# Designing a nanobody against a thioesterase domain-containing protein

The target is a thioesterase domain-containing protein: MNAEYPHWQTVPLRWKDNDVYGHVNNVVHYSVMDTVINTWLIERGRLDIETGEVIGLCVESQCKYHASVSFPGELEVGLRVGHLGRSSVRYEVGMYSKETVIAEGHFVHVFVDRESRRPVPVEGLLRSALEELRTGLG

The starting nanobody, numbered sequentially along its chain: QVQLQESGGGLVQAGGSLRLSCAASGSDVSSAQTTWYRQAPGKQREWVATMTSAGRAKYASSVEGRFTLSRDNAKNTVYLQMNSLKPEDTAVYYCNLLEGSDSYWGQGTQVTVSS

Structure prediction before any mutation:
């Protein structure tokens, strides 16, 4: 997976992120991806997580680990949308330290009505924000 | 108020070069993420290149090696140097500036590459 991401966010590593082996624990990689994705949805997509009628449910996530990283330091995190359906989104995330790939992963969200939990179409500012993360035709 | 002005587009023969400029006012390019997109007629807008807030350049595979981003903080401008242009690069090029949660777009500049 190459570094073709429209959006990048710097995420600082924390003291507690190192595990007993002296490296960032794999749970932290999932937390980082989840944070970058949801930051985009809330800030750029204007997703109202407290009272909005639409919520995103994670139905799949995966992370492939390429190299270790340790506190202190920071990750450069790239975000793109690999697939944007009517109600579903596949996010693809790359995590880098000093331009070296540390991990790569994906999340799949299905957007649903908060009350009924039935899928709803992705529309409006949310859809526009997700379109900004697409890399090409397709 | 934040305003972006793209410039530098035009008509060029295949193999030629152009330099696009995205000049910002009311914001600071040195702390923002600046992204170039392009849109050809009848096609979806596609990502071209991103200057991250840290000043690192990232490129779509279709342009890597041919296009180069640079940033001039004194002029508050991001440049896209486009070399070895191909007819497939013909599009309207848009600059986007992302500062925190705020996103701003320019009006676009036309690039036409003739065979």
């Amino acid at each position: 997976m190459n570094a073709e991401y429209p959006h990048w966010q710097t995420v600082p590593l924390r003291w507690k992120d190192n595990d007993v082996y002296g490296h960032v624990n794999n749970v932290v990689h999932y937390s980082v991806m989840d944070t970058v994705i949801n930051t985009w949805l809330i800030e750029r997509g204007r997703l109202d997580i407290e009272t909005g009628e639409v919520i995103g449910l994670c139905v799949e996530s995966q992370c492939k680990y390429h190299a270790s990283v340790s506190f202190p330091g920071e990750l450069e995190v790239g975000l793109r949308v690999g697939h944007l359906g009517r109600s579903s989104v596949r996010y693809e995330v790359g995590m880098y330290s000093k331009e070296t790939v540390i991990a790569e992963g994906h999340f799949v969200h299905v957007f649903v009505d908060r009350e009924s939990r039935r899928p709803v179409p992705v529309e409006g500012l949310l859809r526009s924000a997700l379109e900004e993360l697409r890399t090409g035709l397709g | 108020q934040v305003q972006l002005q793209e410039s530098g587009g035009g008509l060029v023969q295949a193999g030629g070069s152009l330099r696009l400029s995205c000049a910002a006012s009311g914001s600071d390019v040195s702390s923002a993420q600046t992204t170039w997109y392009r849109q050809a007629p009848g096609k979806q807008r596609e990502w071209v290149a991103t200057m991250t807030s840290a000043g690192r350049a990232k490129y779509a595979s279709s342009v890597e090696g041919r296009f180069t981003l640079s940033r001039d903080n004194a002029k508050n401008t991001v440049y896209l140097q486009m070399n070895s242009l191909k007819p497939e690069d013909t599009a309207v090029y848009y600059c986007n500036l992302l500062e925190g949660s705020d996103s701003y777009w320019g009006q676009g500049t036309q690039v036409t590459v003739s065979s």

All structures here are computed, so every effect on binding is a prediction rather than a measurement.

## CDR2 and the target's N-terminal segment

The first candidate carries K58Y in CDR2, where the lysine rests against target W8. This replacement seems to hurt predicted binding badly. The model cannot place the variant reliably, so its contacts are unknown, but a rigid tyrosine ring may not fit where a flexible lysine does.

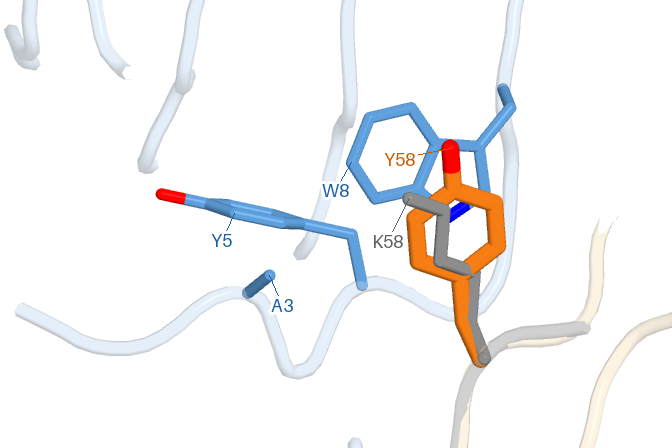
K58Y overlaid on the earlier pose near target A3, Y5 and W8, with the old side chain gray, the new one orange and target residues blue. These views use one predicted model apiece and draw its polar contacts as dashes; the text goes by what most predictions agree on, which may be fewer bonds.

T50S alters a CDR2 threonine that hydrogen-bonds to the backbone of target P6. When it is introduced, the modeled complex is much weaker and has no dependable geometry. Serine keeps the hydroxyl, which suggests that threonine's methyl group fills space or orients the bond.

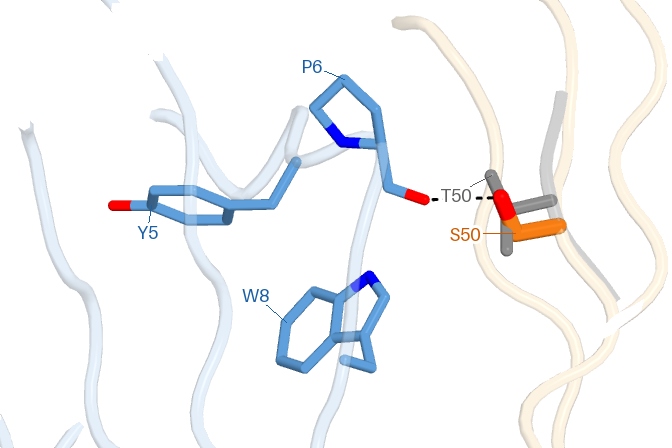
T50S beside target Y5, P6 and W8.

## Contacts across the three loops

R56W/K58H/D102G changes the lysine against target W8, along with binder R56 and D102, which graze target E99 and R46, respectively. Versus the working design, still the starting sequence, it is predicted to bind far worse. No reliable placement emerges, and the loss cannot be assigned to any one replacement.

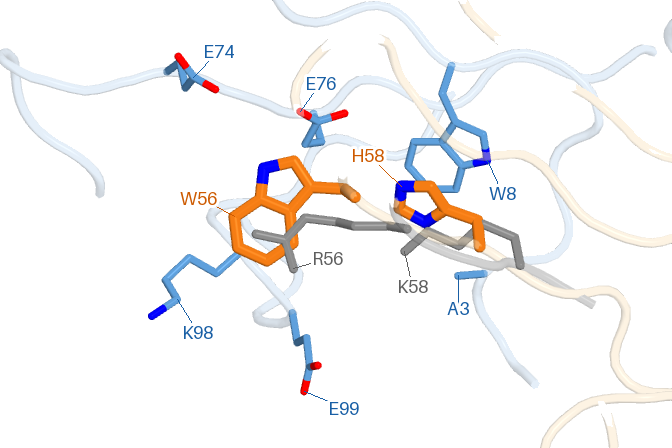
R56W/K58H with target A3, W8, K98 and E99.

In Q33M/R56I/L98I, the original CDR1 glutamine hydrogen-bonds to target H7 and the W8 backbone, the arginine brushes target E99, and the CDR3 leucine lies against target W40. The computed outcome is a large loss of binding. The new contacts are uncertain, though methionine's inability to reproduce glutamine's hydrogen bonds may contribute.

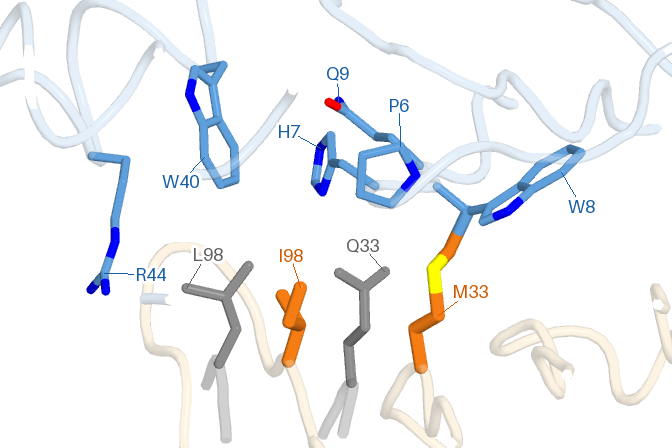
Q33M/L98I near target H7, W8 and W40.

L98N/D102G/S103D acts on CDR3, where the leucine meets target W40, the aspartate skims target R46, and the serine hydrogen-bonds to target R44. Should these replacements be made, recognition is expected to deteriorate sharply. The model finds no convincing complex. Aspartate might seem a natural partner for arginine, but any attraction may be outweighed by lost hydrophobic contact or a loop loosened by glycine.

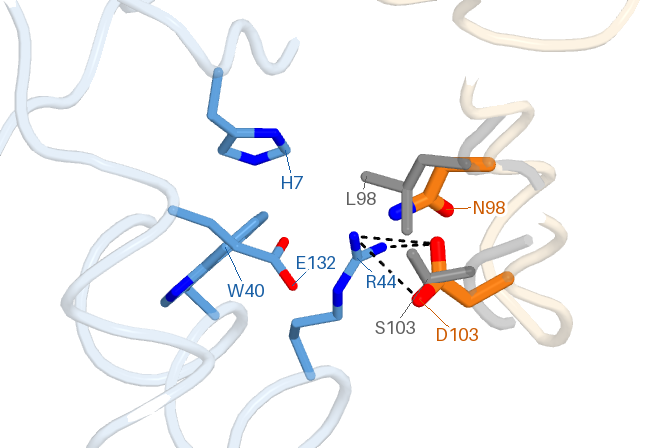
L98N/S103D near target W40 and R44.

T50S/R56D/S101N alters the threonine bonded to target P6, the arginine near target E99 and a CDR3 serine against target E43. After these replacements, predicted affinity is much lower, with no settled binding mode. T50S is already damaging alone, so this says little about its companions.

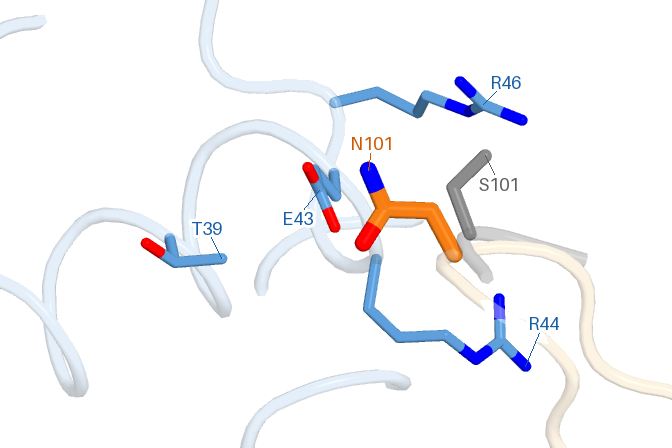
S101N overlaid on the earlier pose near target E43, R44 and R46.

Q33D/T50V/S101Q changes the residues that meet target H7 and W8, P6, and E43, respectively. The combination appears to harm modeled binding severely, leaving the contacts unresolved. Valine keeps threonine's shape but lacks its hydroxyl, and aspartate has less reach than glutamine, so lost hydrogen bonds are a plausible cause.

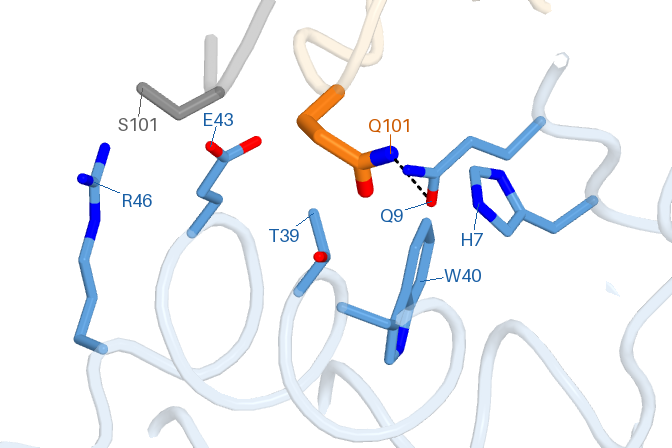
S101Q near target W40, E43 and R46.

## Around target H7 and W8

T52S trims a CDR2 threonine that sits against target W8. With it, the predicted complex is far weaker and its arrangement uncertain. Only a methyl group is removed, suggesting that even a small nonpolar contact with this tryptophan matters.

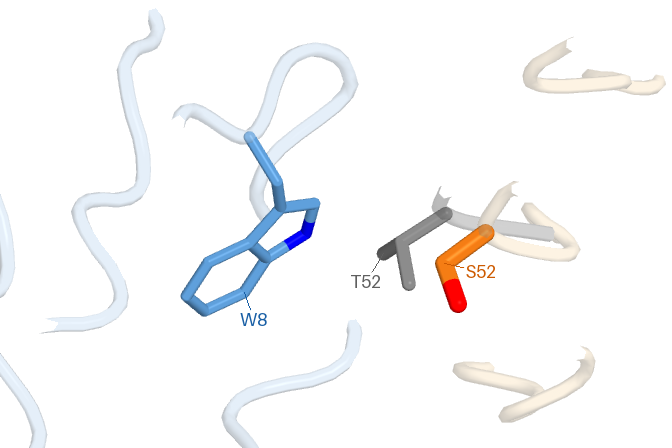
T52S beside target W8.

K58V replaces the lysine that also lies against target W8. Compared with the working design, it is expected to bind much worse. No trustworthy structure results, but short, branched valine may fail to reach the tryptophan.

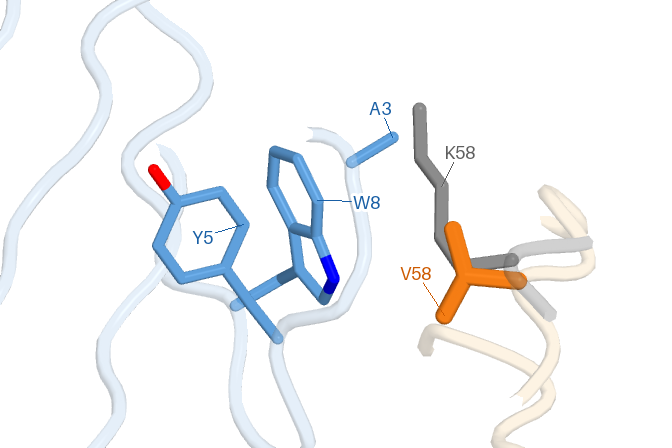
K58V near target A3, Y5 and W8.

Q33E/A57P/K58H changes the glutamine bonded to target H7 and W8, a CDR2 alanine with no lasting target contact, and the lysine against target W8. The outcome is a predicted gain in binding, and this candidate becomes the working design.

Binder E33 keeps the glutamine's contacts, and P57 still has no steady partner. Binder H58 stays against target W8 and adds a hydrogen bond to the backbone of target A3. Elsewhere, binder R56 settles against target E99, while binder S61 loses a hydrogen bond to target E4. Histidine may suit this site by combining a compact ring with hydrogen-bonding nitrogens, and proline may stiffen the loop, but their contributions cannot be separated.

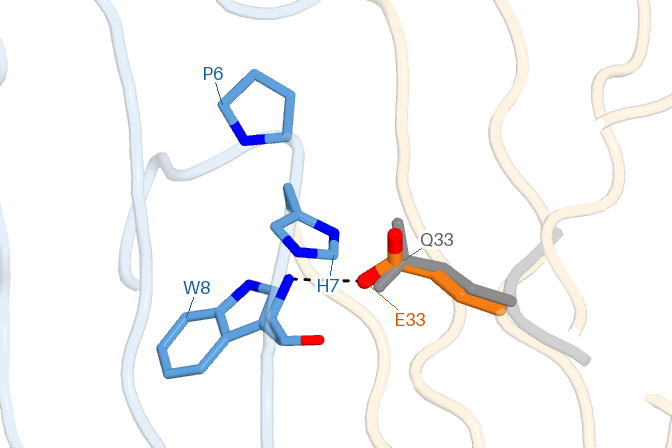
Q33E beside target P6, H7 and W8.

H58Y replaces the histidine that now links target A3 and W8. If it is made, predicted recognition deteriorates greatly, and the nanobody has no clear placement. Tyrosine fares poorly here in both backgrounds, perhaps because it is too large for the space.

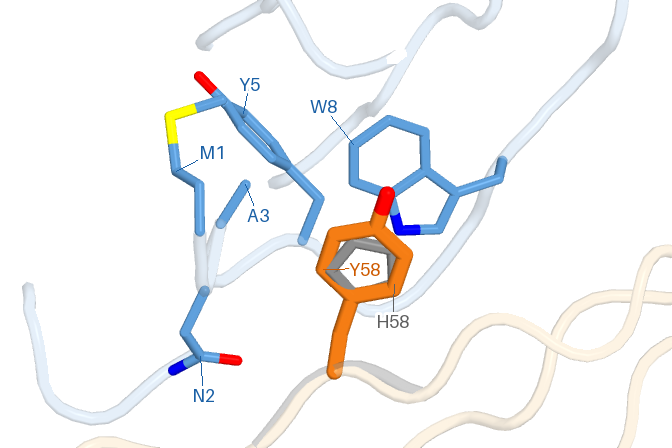
H58Y overlaid on the earlier pose near target A3, Y5 and W8.

E33R/T35L/Y59L alters the glutamate bonded to target H7 and W8, a CDR1 threonine grazing target P6, and a CDR2 tyrosine whose backbone bonds to target N2. Afterward, computed affinity is far lower. There are no reliable contacts to inspect, although arginine and leucine could crowd CDR1 against the target strand.

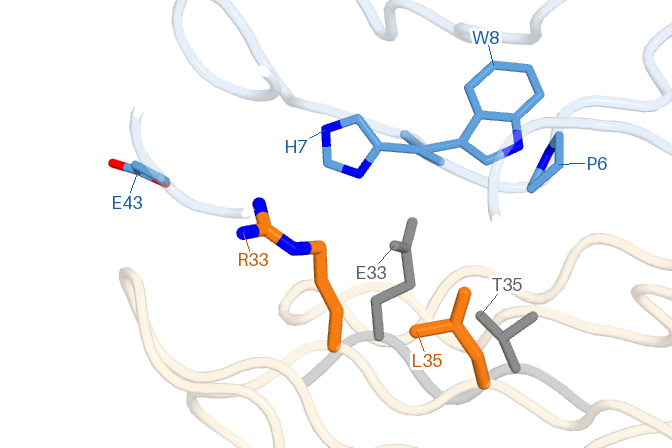
E33R/T35L near target P6, H7, W8 and E43.

E33Q restores glutamine where the glutamate lies against target H7 and hydrogen-bonds to it and to the W8 backbone. This seems to help predicted binding, and the working design now carries just A57P/K58H.

The glutamine keeps those hydrogen bonds, though not the close packing with target H7, and framework R45 of the binder gains a salt bridge to target E132. A neutral amide apparently suits the site better than a charge. The earlier gain therefore traces to A57P/K58H, showing that a favorable combination can hide an unfavorable replacement.

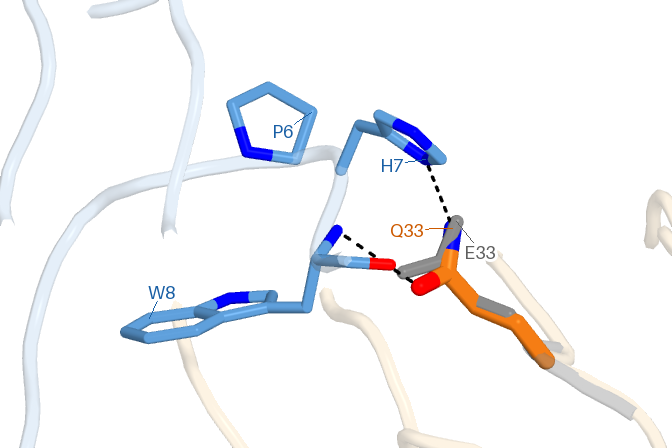
E33Q beside target P6, H7 and W8.

## Target E99, E43 and the N-terminal contacts

R56L removes an arginine that leans on target E99 and forms a salt bridge with it. Versus the working design, it is predicted to bind about equally well, and it is not carried forward. The leucine makes only glancing contact with target E99, while binder E46 gains contact with target L137. The salt bridge may be worth little, as is common at protein surfaces, or the new contact may compensate.

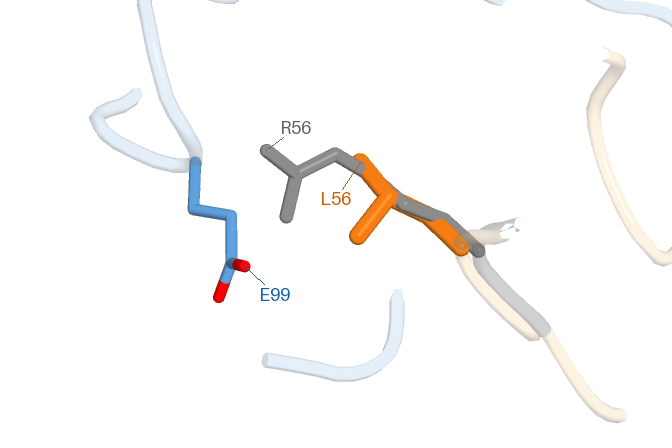
R56L beside target E99.

S31T/Q33E/S101T changes a CDR1 serine with no persistent contact, the glutamine bonded to target H7 and W8, and the serine against target E43. The modeled result is a large loss of binding.

Binder T31 remains without a partner, E33 keeps the hydrogen bonds and lies against target H7, and T101 still meets target E43. Farther away, binder R45 loses its salt bridge to target E132, while binder Y59 loses packing and E64 a hydrogen bond with target N2. Glutamate probably contributes, given the earlier comparison, but the local contacts do not explain so large a drop.

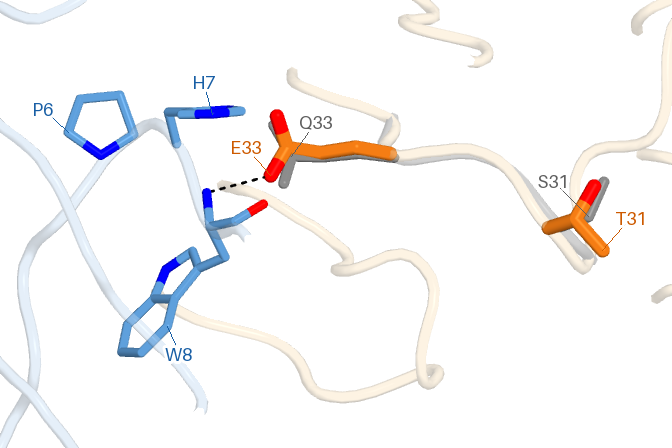
S31T/Q33E near target P6, H7 and W8.

Q33K/Y59A/S103T alters the glutamine at target H7 and W8, the tyrosine against target N2, and the serine bonded to target R44. When these are introduced, the computed complex is much weaker and poorly defined. Lysine's side chain cannot accept a hydrogen bond, alanine removes a ring, and threonine adds bulk, so any of them could contribute.

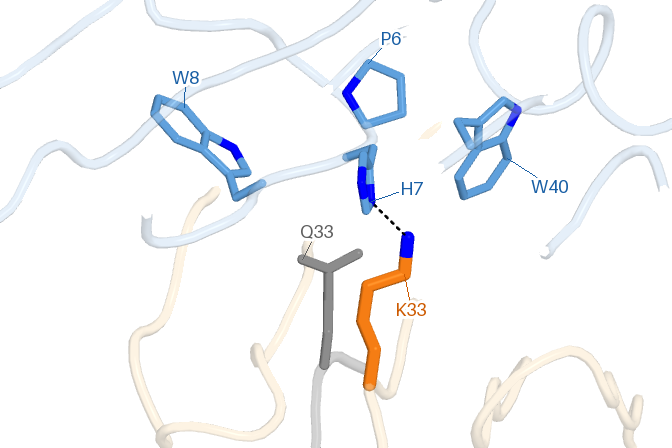
Q33K near target P6, H7, W8 and W40.

Q33L/R56Y/H58Y replaces the same glutamine, the arginine paired with target E99, and the histidine spanning target A3 and W8. Against the working design, it is predicted to bind far worse, with no credible placement. H58Y alone causes a large loss, and leucine's inability to form side-chain hydrogen bonds may compound it.

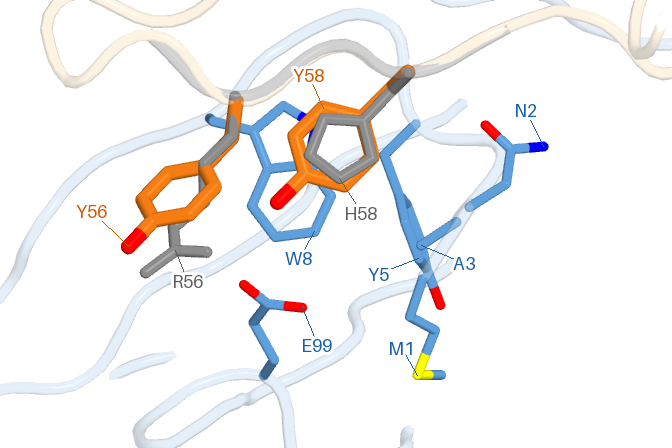
R56Y/H58Y overlaid on the earlier pose near target A3, W8 and E99.

## The whole interface

The best design carries A57P/K58H and is predicted to bind far better than the start, through a confidently modeled interface: QVQLQESGGGLVQAGGSLRLSCAASGSDVSSAQTTWYRQAPGKQREWVATMTSAGRPHYASSVEGRFTLSRDNAKNTVYLQMNSLKPEDTAVYYCNLLEGSDSYWGQGTQVTVSS

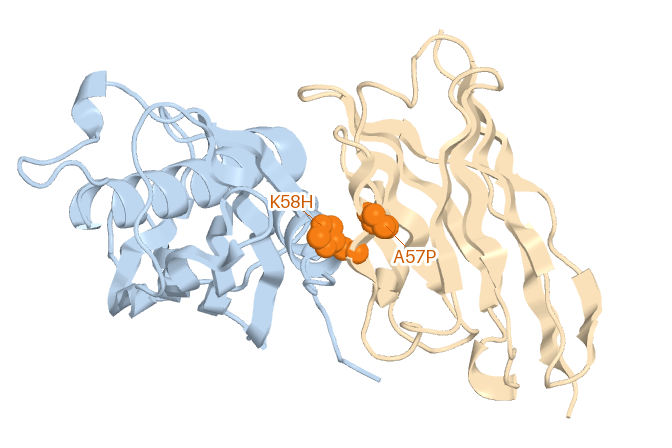
The whole complex, with the target pale blue, the binder pale orange and the side chains of A57P/K58H as orange spheres.

The predictions favor a binder that closely follows the target's N-terminal segment, from N2 to W8. Binder position 33 prefers neutral glutamine, bonded to target H7 and the W8 backbone. Positions 50 and 52 favor threonine over serine, against target P6 and W8, respectively. Histidine at 58, accompanied by proline at 57, reaches both target W8 and the A3 backbone. Position 56 is more tolerant, accepting leucine as well as arginine.

Other modeled contacts support this core, although none is tested alone. Binder W47 covers target E4, Y5, P6 and T135, binder Y59 and E64 hold target N2, and binder S61 bonds to target E4. Binder Y37, R45 and W105 surround target E132, and binder Q44 bonds to target R134. In CDR3, the small serines at 101 and 103 meet target E43 and R44.

The predictions argue against tyrosine or valine at binder position 58, serine at 50 or 52, and glutamate in place of glutamine at 33. Around target P6 to W8, even a conservative replacement in the binder can be costly.